Side-chain replacements in a minibinder against a Caenorhabditis japonica CID domain protein

The target is a CID domain-containing protein from Caenorhabditis japonica, possibly a single domain of it. Its binding site is a mostly helical, hydrophobic surface bordered by lysines and arginines.

Target sequence: MLLKSAISAGTDEKRVALFYVMNDVVQKAKMKHADMLIPAFQPAVLTAVGIGRKQDKVKLVMKRCIQIFKSRNVFSPASITAMENLLGAF

The binder has 81 residues and meets the site with two helices.

Starting design: SEEEELEEEIKELEELLELFKQAKEFIQELLKIIDDDDDDDDDDDDEFLKSLKKKVKKSMKAIDKAEKIVKKLLKKAKKKQ

Predicted structure:
Amino acid sequence: MLLKSAISAGTDEKRVALFYVMNDVVQKAKMKHADMLIPAFQPAVLTAVGIGRKQDKVKLVMKRCIQIFKSRNVFSPASITAMENLLGAF
Amino acid sequence: SEEEELEEEIKELEELLELFKQAKEFIQELLKIIDDDDDDDDDDDDEFLKSLKKKVKKSMKAIDKAEKIVKKLLKKAKKKQ
């Protein structure tokens, strides 16, 4: 559907909102002890980093999200390192 | 009490199902973004994006399986109520 492509795929603001939804899902999963969801969701989070690193506004949001993941021990250190490397962070 | 513990379990399972639904909706939006970028001239990223797409689909499948398990647990808990 052309309307969906014109509205959703091309705008920075919609991608920023999408990645905030990602962070909300991750934080809720951690708070509710959803042990099955975190490792199942990790490849999708890594993919989101790979997509978002290309746009400066999205990259900034992703950097903030990864810092929160790290401080809360949401993902394994290896997963955090993979995300940071992909984003180009230290 | 055991009844209060059961009510908490049911509430947690229902909240978990809603969270799985949100996670799947996010993954579906990611797949749409990947499909839109697939027509790009940048061939070096094609293999990388293909690998990510495969991992995202695997993630969706794992969440679907977990969701089915939680639905069964929810039915079982409601029968005990």
């Amino acid at each position: 559907m052309l309307l969906k492509s014109a509205i959703s795929a091309g705008t920075d603001e919609k991608r920023v909102a999408l990645f905030y939804v990602m962070n909300d899902v991750v934080q809720k999963a951690k708070m509710k002890h959803a042990d099955m969801l975190i490792p199942a969701f990790q490849p999708a989070v890594l993919t989101a980093v790979g997509i978002g690193r290309k746009q400066d506004k999205v990259k900034l949001v992703m950097k903030r999200c990864i810092q929160i993941f790290k401080s809360r021990n949401v993902f394994s250190p290896a997963s955090i390192t993979a995300m940071e490397n992909l984003l180009g962070a230290f | 009490s055991e009844e209060e513990e059961l009510e908490e379990e049911i509430k947690e399972l229902e909240e978990l199902l809603e969270l799985f639904k949100q996670a799947k909706e996010f993954i579906q939006e990611l797949l749409k973004i990947i499909d839109d970028d697939d027509d790009d001239d940048d061939d070096d990223d094609d293999e990388f994006l293909k690998s990510l797409k495969k991992k995202v689909k695997k993630s969706m499948k794992a969440i679907d399986k977990a969701e089915k398990i939680v639905k069964k647990l929810l039915k079982k808990a409601k029968k005990k109520q």

All structures and binding effects described here are computational predictions, not laboratory measurements. Each mutant is made from and compared with the running best, initially the starting design. Residues belong to the binder unless labelled as the target's.

1. Ala23→Arg replaces a small helix 1 residue that rests against target Phe41. The variant looks like a far worse binder than the running best in the prediction. It cannot be placed reliably on the target, probably because a long, charged side chain does not fit where a methyl group meets an aromatic ring.

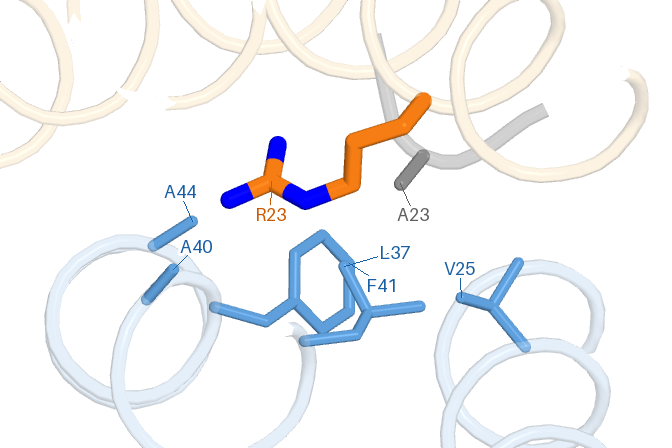
Ala23→Arg overlaid on the earlier pose, with the old side chain in gray, the new one in orange, and target residues including Leu37, Phe41 and Ala44 in blue. Dashes in these pictures mark polar contacts in a single prediction; some don't hold up in repeat predictions, and the text doesn't count them.

2. Glu15→Gln and Ile33→Glu alter, respectively, a salt bridge to target Lys32 and packing against target Arg15 and Ile51. The predicted change in binding is a large decrease. No dependable complex emerges. Losing the charge pair or putting a carboxylate beside target Ile51 could each be responsible.

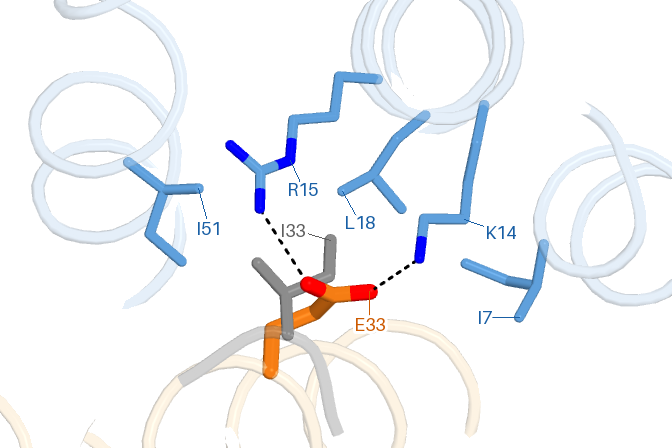
Ile33→Glu near target Arg15, Leu18 and Ile51.

3. Asp45→Glu and Ser59→Asn lengthen two helix 2 residues. Asp45 pairs with target Lys54, while Ser59 hydrogen-bonds to the backbone of target Ala40 and touches target Pro43. If tested, the mutant is expected to come out behind the running best. Its placement is uncertain, but either polar contact may depend on the shorter side chain.

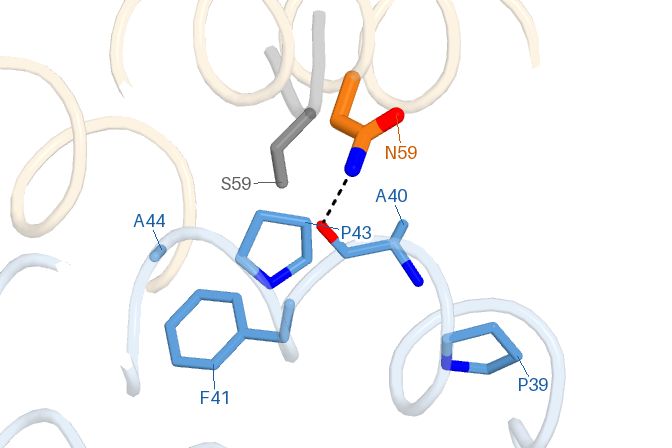
Ser59→Asn near target Ala40, Pro43 and Ala44.

4. Ala23→Leu and Ser59→Gln enlarge the residues facing target Phe41 and the backbone of target Ala40. Applied to this binder, they are predicted to be highly detrimental, and the binding mode is unresolved. Together with mutants 1 and 3, this suggests little spare room at one or both positions.

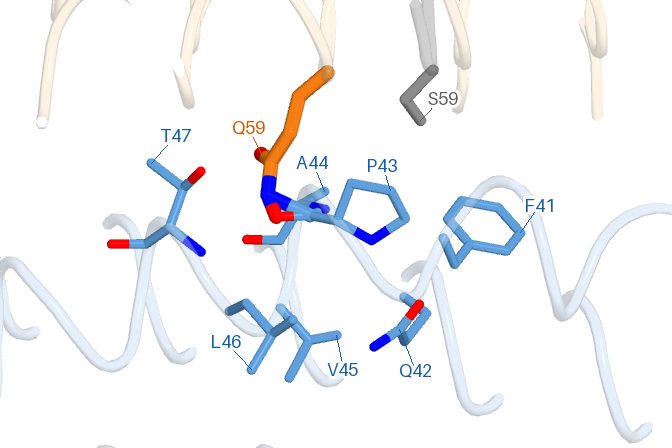
Ser59→Gln near target Phe41, Pro43 and Ala44.

5. Leu30→Ala shortens a helix 1 residue lying against target Ala44, Thr47 and Ala48. As modelled, the variant looks like a much worse binder than the running best, with no well-defined position on the target. These small target residues probably form a hollow that leucine fills and alanine leaves empty.

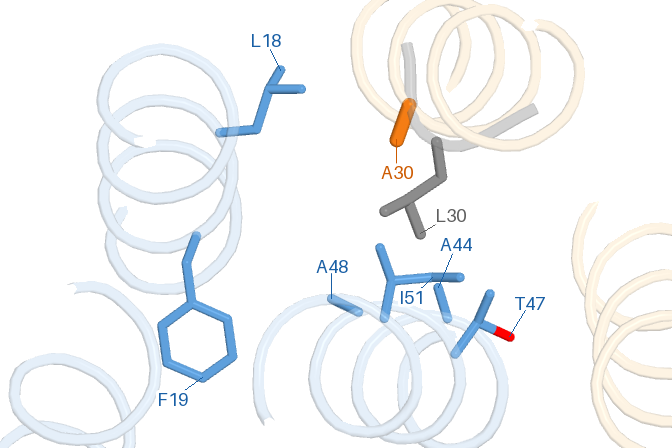
Leu30→Ala near target Phe19, Ala44, Thr47 and Ala48.

6. Val56→Phe and Ala62→Leu add bulk where helix 2 touches target Thr47 and Ala40, respectively. The computed effect is a large decrease in binding. The new contacts cannot be assigned with confidence, though either larger group could hold the helix away from the surface.

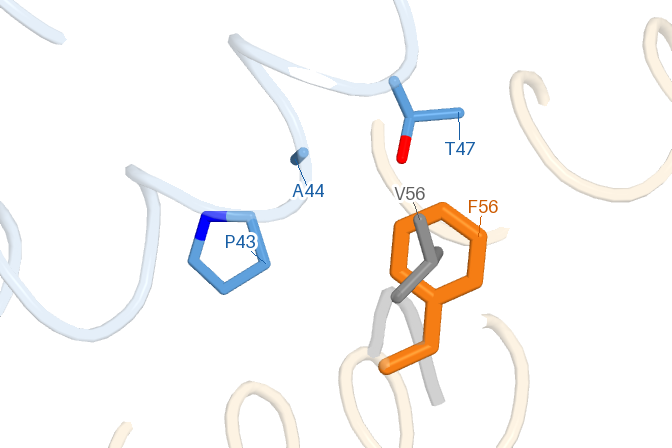
Val56→Phe near target Pro43, Ala44 and Thr47.

7. Ile27→Phe changes a helix 1 residue that contacts target Phe41 and Ala44. In a test, it is expected to finish about level with the running best, and it is not kept. The ring retains both partners. Gains elsewhere, such as Ile34 against target Thr47, may offset losses that include the salt bridge from Asp45 to target Lys54.

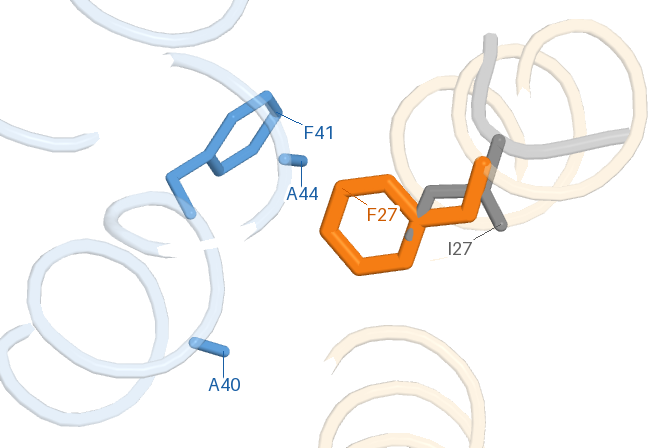
Ile27→Phe near target Ala40, Phe41 and Ala44.

8. Leu19→Trp and Glu29→Phe put aromatic rings on helix 1. Leu19 sits among target Val25, Lys28, Ala29 and Leu37, and Glu29 touches target Leu18. The pair is predicted to be very harmful to binding and yields no reliable complex. Tryptophan may overfill the space around position 19, although its effect is not isolated.

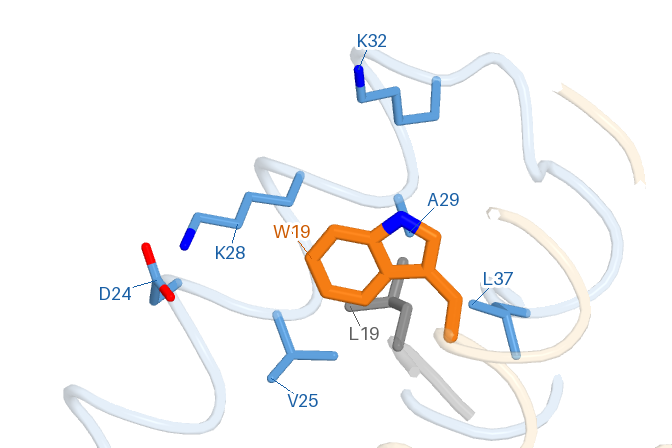
Leu19→Trp near target Val25, Lys28, Ala29 and Leu37.

9. Phe20→Tyr adds a hydroxyl to a helix 1 ring that lies against target Leu37. The modelled variant looks like a far better binder than the running best and takes its place. Tyr20 keeps the same partner, while helix 2 gains contacts: Lys55 with target Leu46, Ile63 with target Phe41, and Ile69 with target Met36. No hydrogen bond from the hydroxyl to the target appears, so the benefit may come indirectly, from better seating of the helices.

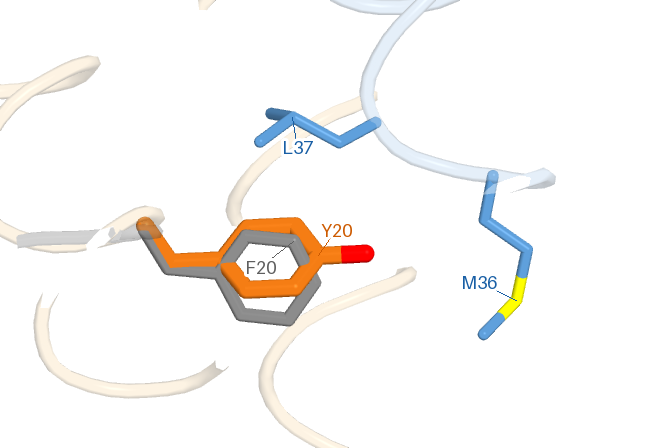
Phe20→Tyr near target Met36 and Leu37.

10. Gln22→Arg and Ile34→Ala are made in helix 1 of the Tyr20 design. Gln22 only grazes target Val25 and Lys28, whereas Ile34 rests on target Ile51. Predicted binding falls sharply. Arg22 forms a salt bridge with target Asp24 but lies near the positive target Lys28, and Ala34 scarcely reaches target Ile51. Repulsion, lost hydrophobic contact or both may outweigh the new bridge.

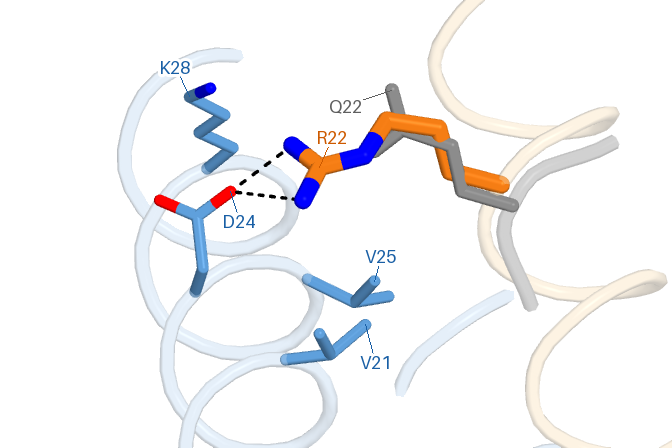
Gln22→Arg near target Asp24, Val25 and Lys28.

11. Tyr20→Phe restores the original ring beside target Leu37, and Glu29→Met removes a charge beside target Leu18. If tested, this mutant is expected to fall far behind the running best. Met29 touches target Leu3, Ala6 and Leu18, but Phe26 loses target Phe19 and Lys55 loses target Leu46. Given mutant 9, the reversion is the likely cause, and the effect of methionine alone remains unknown.

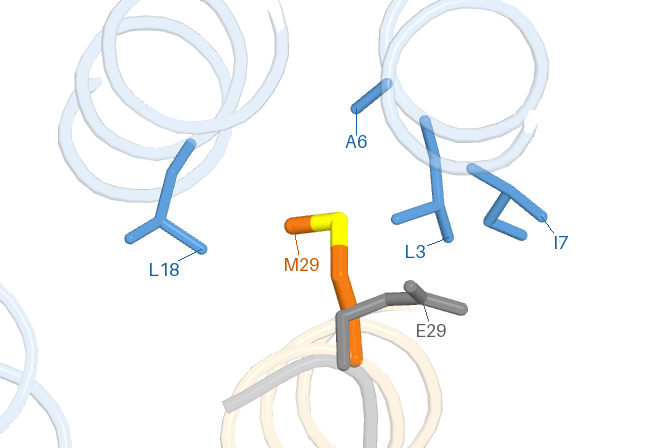
Glu29→Met near target Leu3, Ala6 and Leu18.

12. Ile27→Phe, at the contact with target Phe41 and Ala44, is now made with Tyr20 present. Applied to this binder, it is predicted to be detrimental. The ring again keeps both partners and some contacts form elsewhere, but Phe26, Ile33 and Phe48 part from target Phe19, Arg15 and Gly50, respectively. The extra bulk seems to shift the interface, at a cost here though not in the starting design.

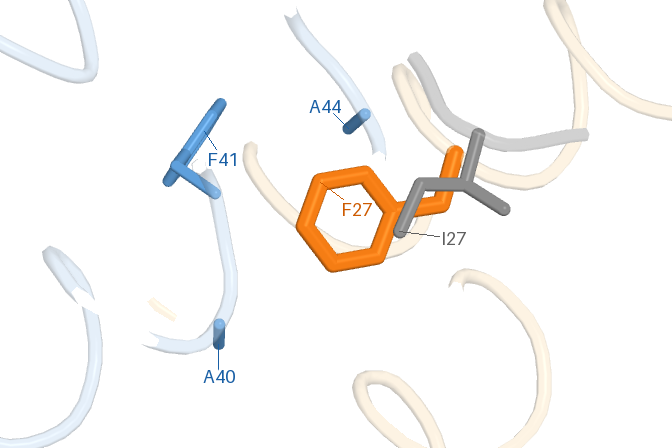
Ile27→Phe beside target Ala40, Phe41 and Ala44.

13. Asp37→Ala removes a helix 1 salt bridge to target Arg15, and Val56→Thr puts a hydroxyl on the residue touching target Thr47. In the prediction, the variant looks like a better binder than the running best, and both replacements are carried forward. Thr56 hydrogen-bonds to target Thr47, while Ala37 has no lasting contact. Glu12 also pairs with target Lys32, and Leu52 reaches target Gly50. Threonine plausibly supplies a polar partner without adding bulk, but the two replacements are not tested separately.

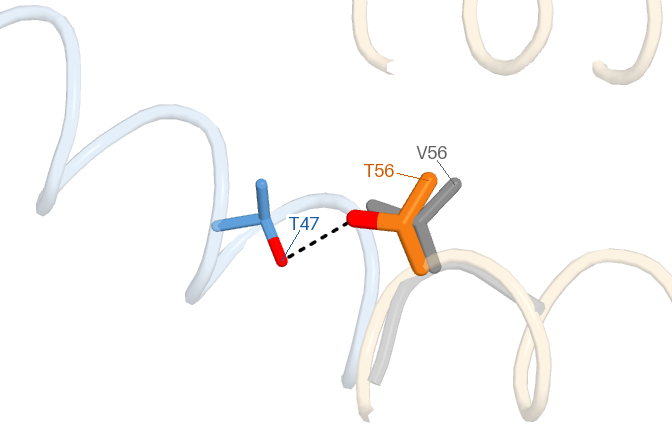
Val56→Thr near target Thr47.

14. Ile33→Gln makes a residue touching target Ile51 polar, and Leu49→Val shortens a helix 2 residue with no persistent target contact. The computed change in binding is a large decrease. Gln33 only brushes target Lys14, Arg15 and Leu18, Val49 still has no steady partner, and Phe26 loses target Phe19. Removing the isoleucine from target Ile51 may be costly, as may valine's lower helix propensity.

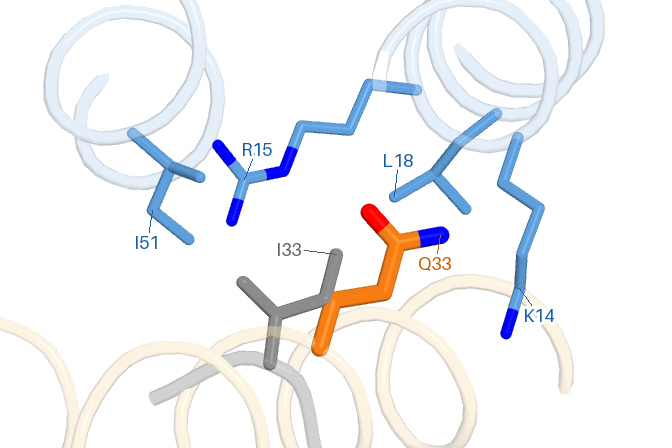
Ile33→Gln near target Lys14, Arg15, Leu18 and Ile51.

15. Lys79→Ala changes a residue near the end of helix 2 that has no regular partner on the target. If tested, it is expected to come out level with the running best, and it is not retained. Ala79 is likewise outside the interface, which probably explains the tolerance. The bridge from Glu12 to target Lys32 disappears, suggesting that it contributes little.

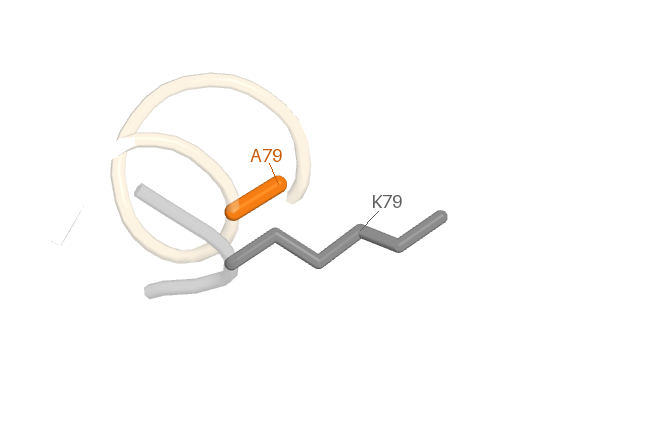
Lys79→Ala, with no target residue close enough to draw.

16. Ile27→Phe and Ile33→Gln replace the isoleucine facing target Phe41 and Ala44 and the one facing target Ile51. Together they are predicted to be strongly detrimental. Phe27 keeps its partners and Gln33 hydrogen-bonds to target Arg15, but Phe26 again loses target Phe19. All three mutants with a polar residue at position 33 fare much worse, which points to a hydrophobic preference, although each carries a second replacement.

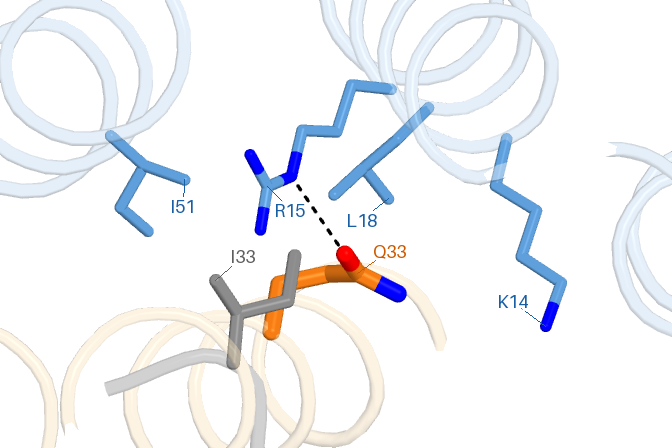
Ile33→Gln beside target Lys14, Arg15, Leu18 and Ile51.

17. Glu15→Lys reverses the charge paired with target Lys32, and Leu30→Tyr enlarges the residue set among target Phe19, Ala44, Thr47 and Ala48. The computed variant looks like a far worse binder than the running best. Lys15 lies against target Met31, and both bridges to target Lys32 are gone. Tyr30 exchanges target Phe19 and Ala44 for target Leu18 and Ile51. Charge mismatch and an oversized ring are both plausible causes.

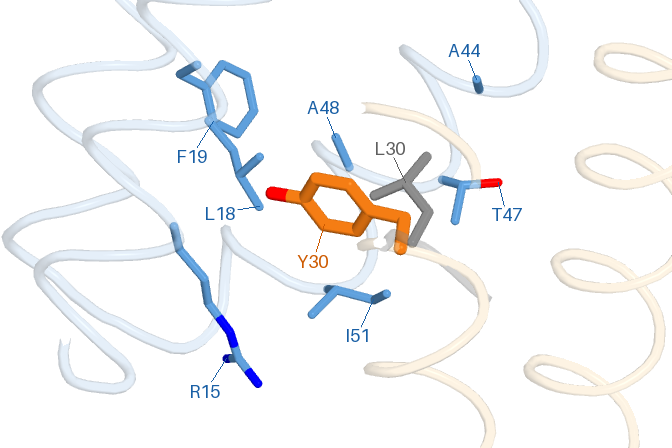
Leu30→Tyr near target Leu18, Phe19, Thr47, Ala48 and Ile51.

18. Lys53→Met removes a charge from a helix 2 residue with no stable target contact. The predicted change in binding is a decrease. Met53 does not engage the target either, and Leu52 loses its contact with target Gly50. The contacts offer no clear explanation.

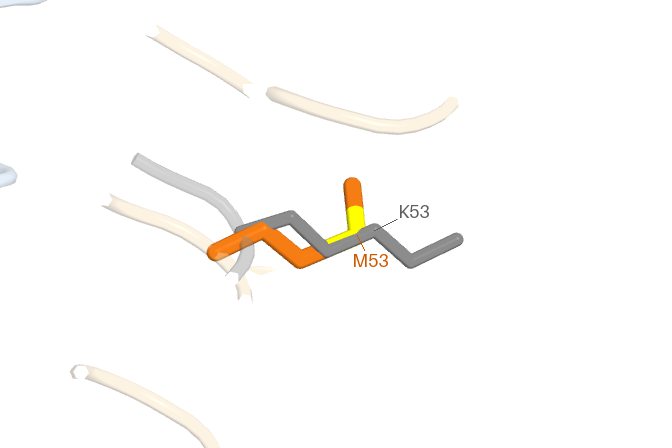
Lys53→Met, with no target residue close enough to draw.

The best design overall is mutant 13, which carries Phe20→Tyr, Asp37→Ala and Val56→Thr. It is predicted to bind far better than the starting design, and its interface is modelled with confidence.

Final design: SEEEELEEEIKELEELLELYKQAKEFIQELLKIIDDADDDDDDDDDEFLKSLKKKTKKSMKAIDKAEKIVKKLLKKAKKKQ

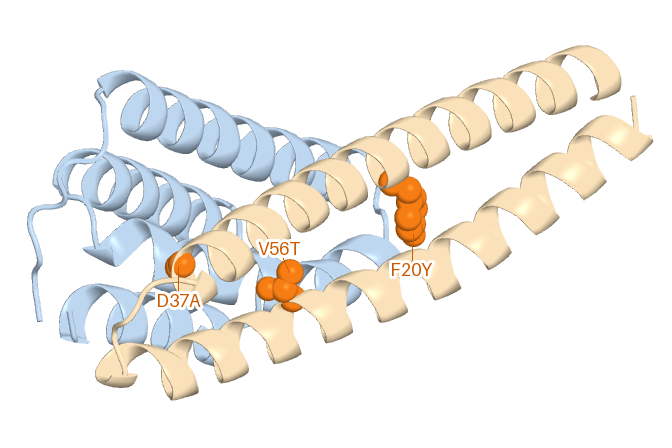
The final complex, with the target in pale blue, the binder in pale orange, and side chains that differ from the start as orange spheres.

Against this target, the predictions favor a closely fitted hydrophobic face on helix 1. Leu19 and Tyr20 cover target Leu37, Ala23 and Ile27 meet target Phe41, Leu30 fills the space by target Ala44 and Ala48, and Ile33 and Ile34 cover target Ile51. Single replacements support tyrosine over phenylalanine at position 20 and leucine over alanine at position 30. Phe26 is never replaced, but its contact with target Phe19 is lost in many poorer mutants and appears worth preserving.

On helix 2, the favored designs keep small side chains close to the target: Thr56 hydrogen-bonded to target Thr47, and Ser59 and Ala62 against target Ala40. At the rim, acidic Glu15 and Asp45 face target Lys32 and Lys54, though not every salt bridge is needed. The predictions argue against arginine at position 23 and, once Tyr20 is present, phenylalanine at 27. Less directly, through paired replacements, they disfavor added bulk at positions 19, 23, 30, 56, 59 and 62, polar residues at 33, a shortened side chain at 34 and loss of the acid at 15.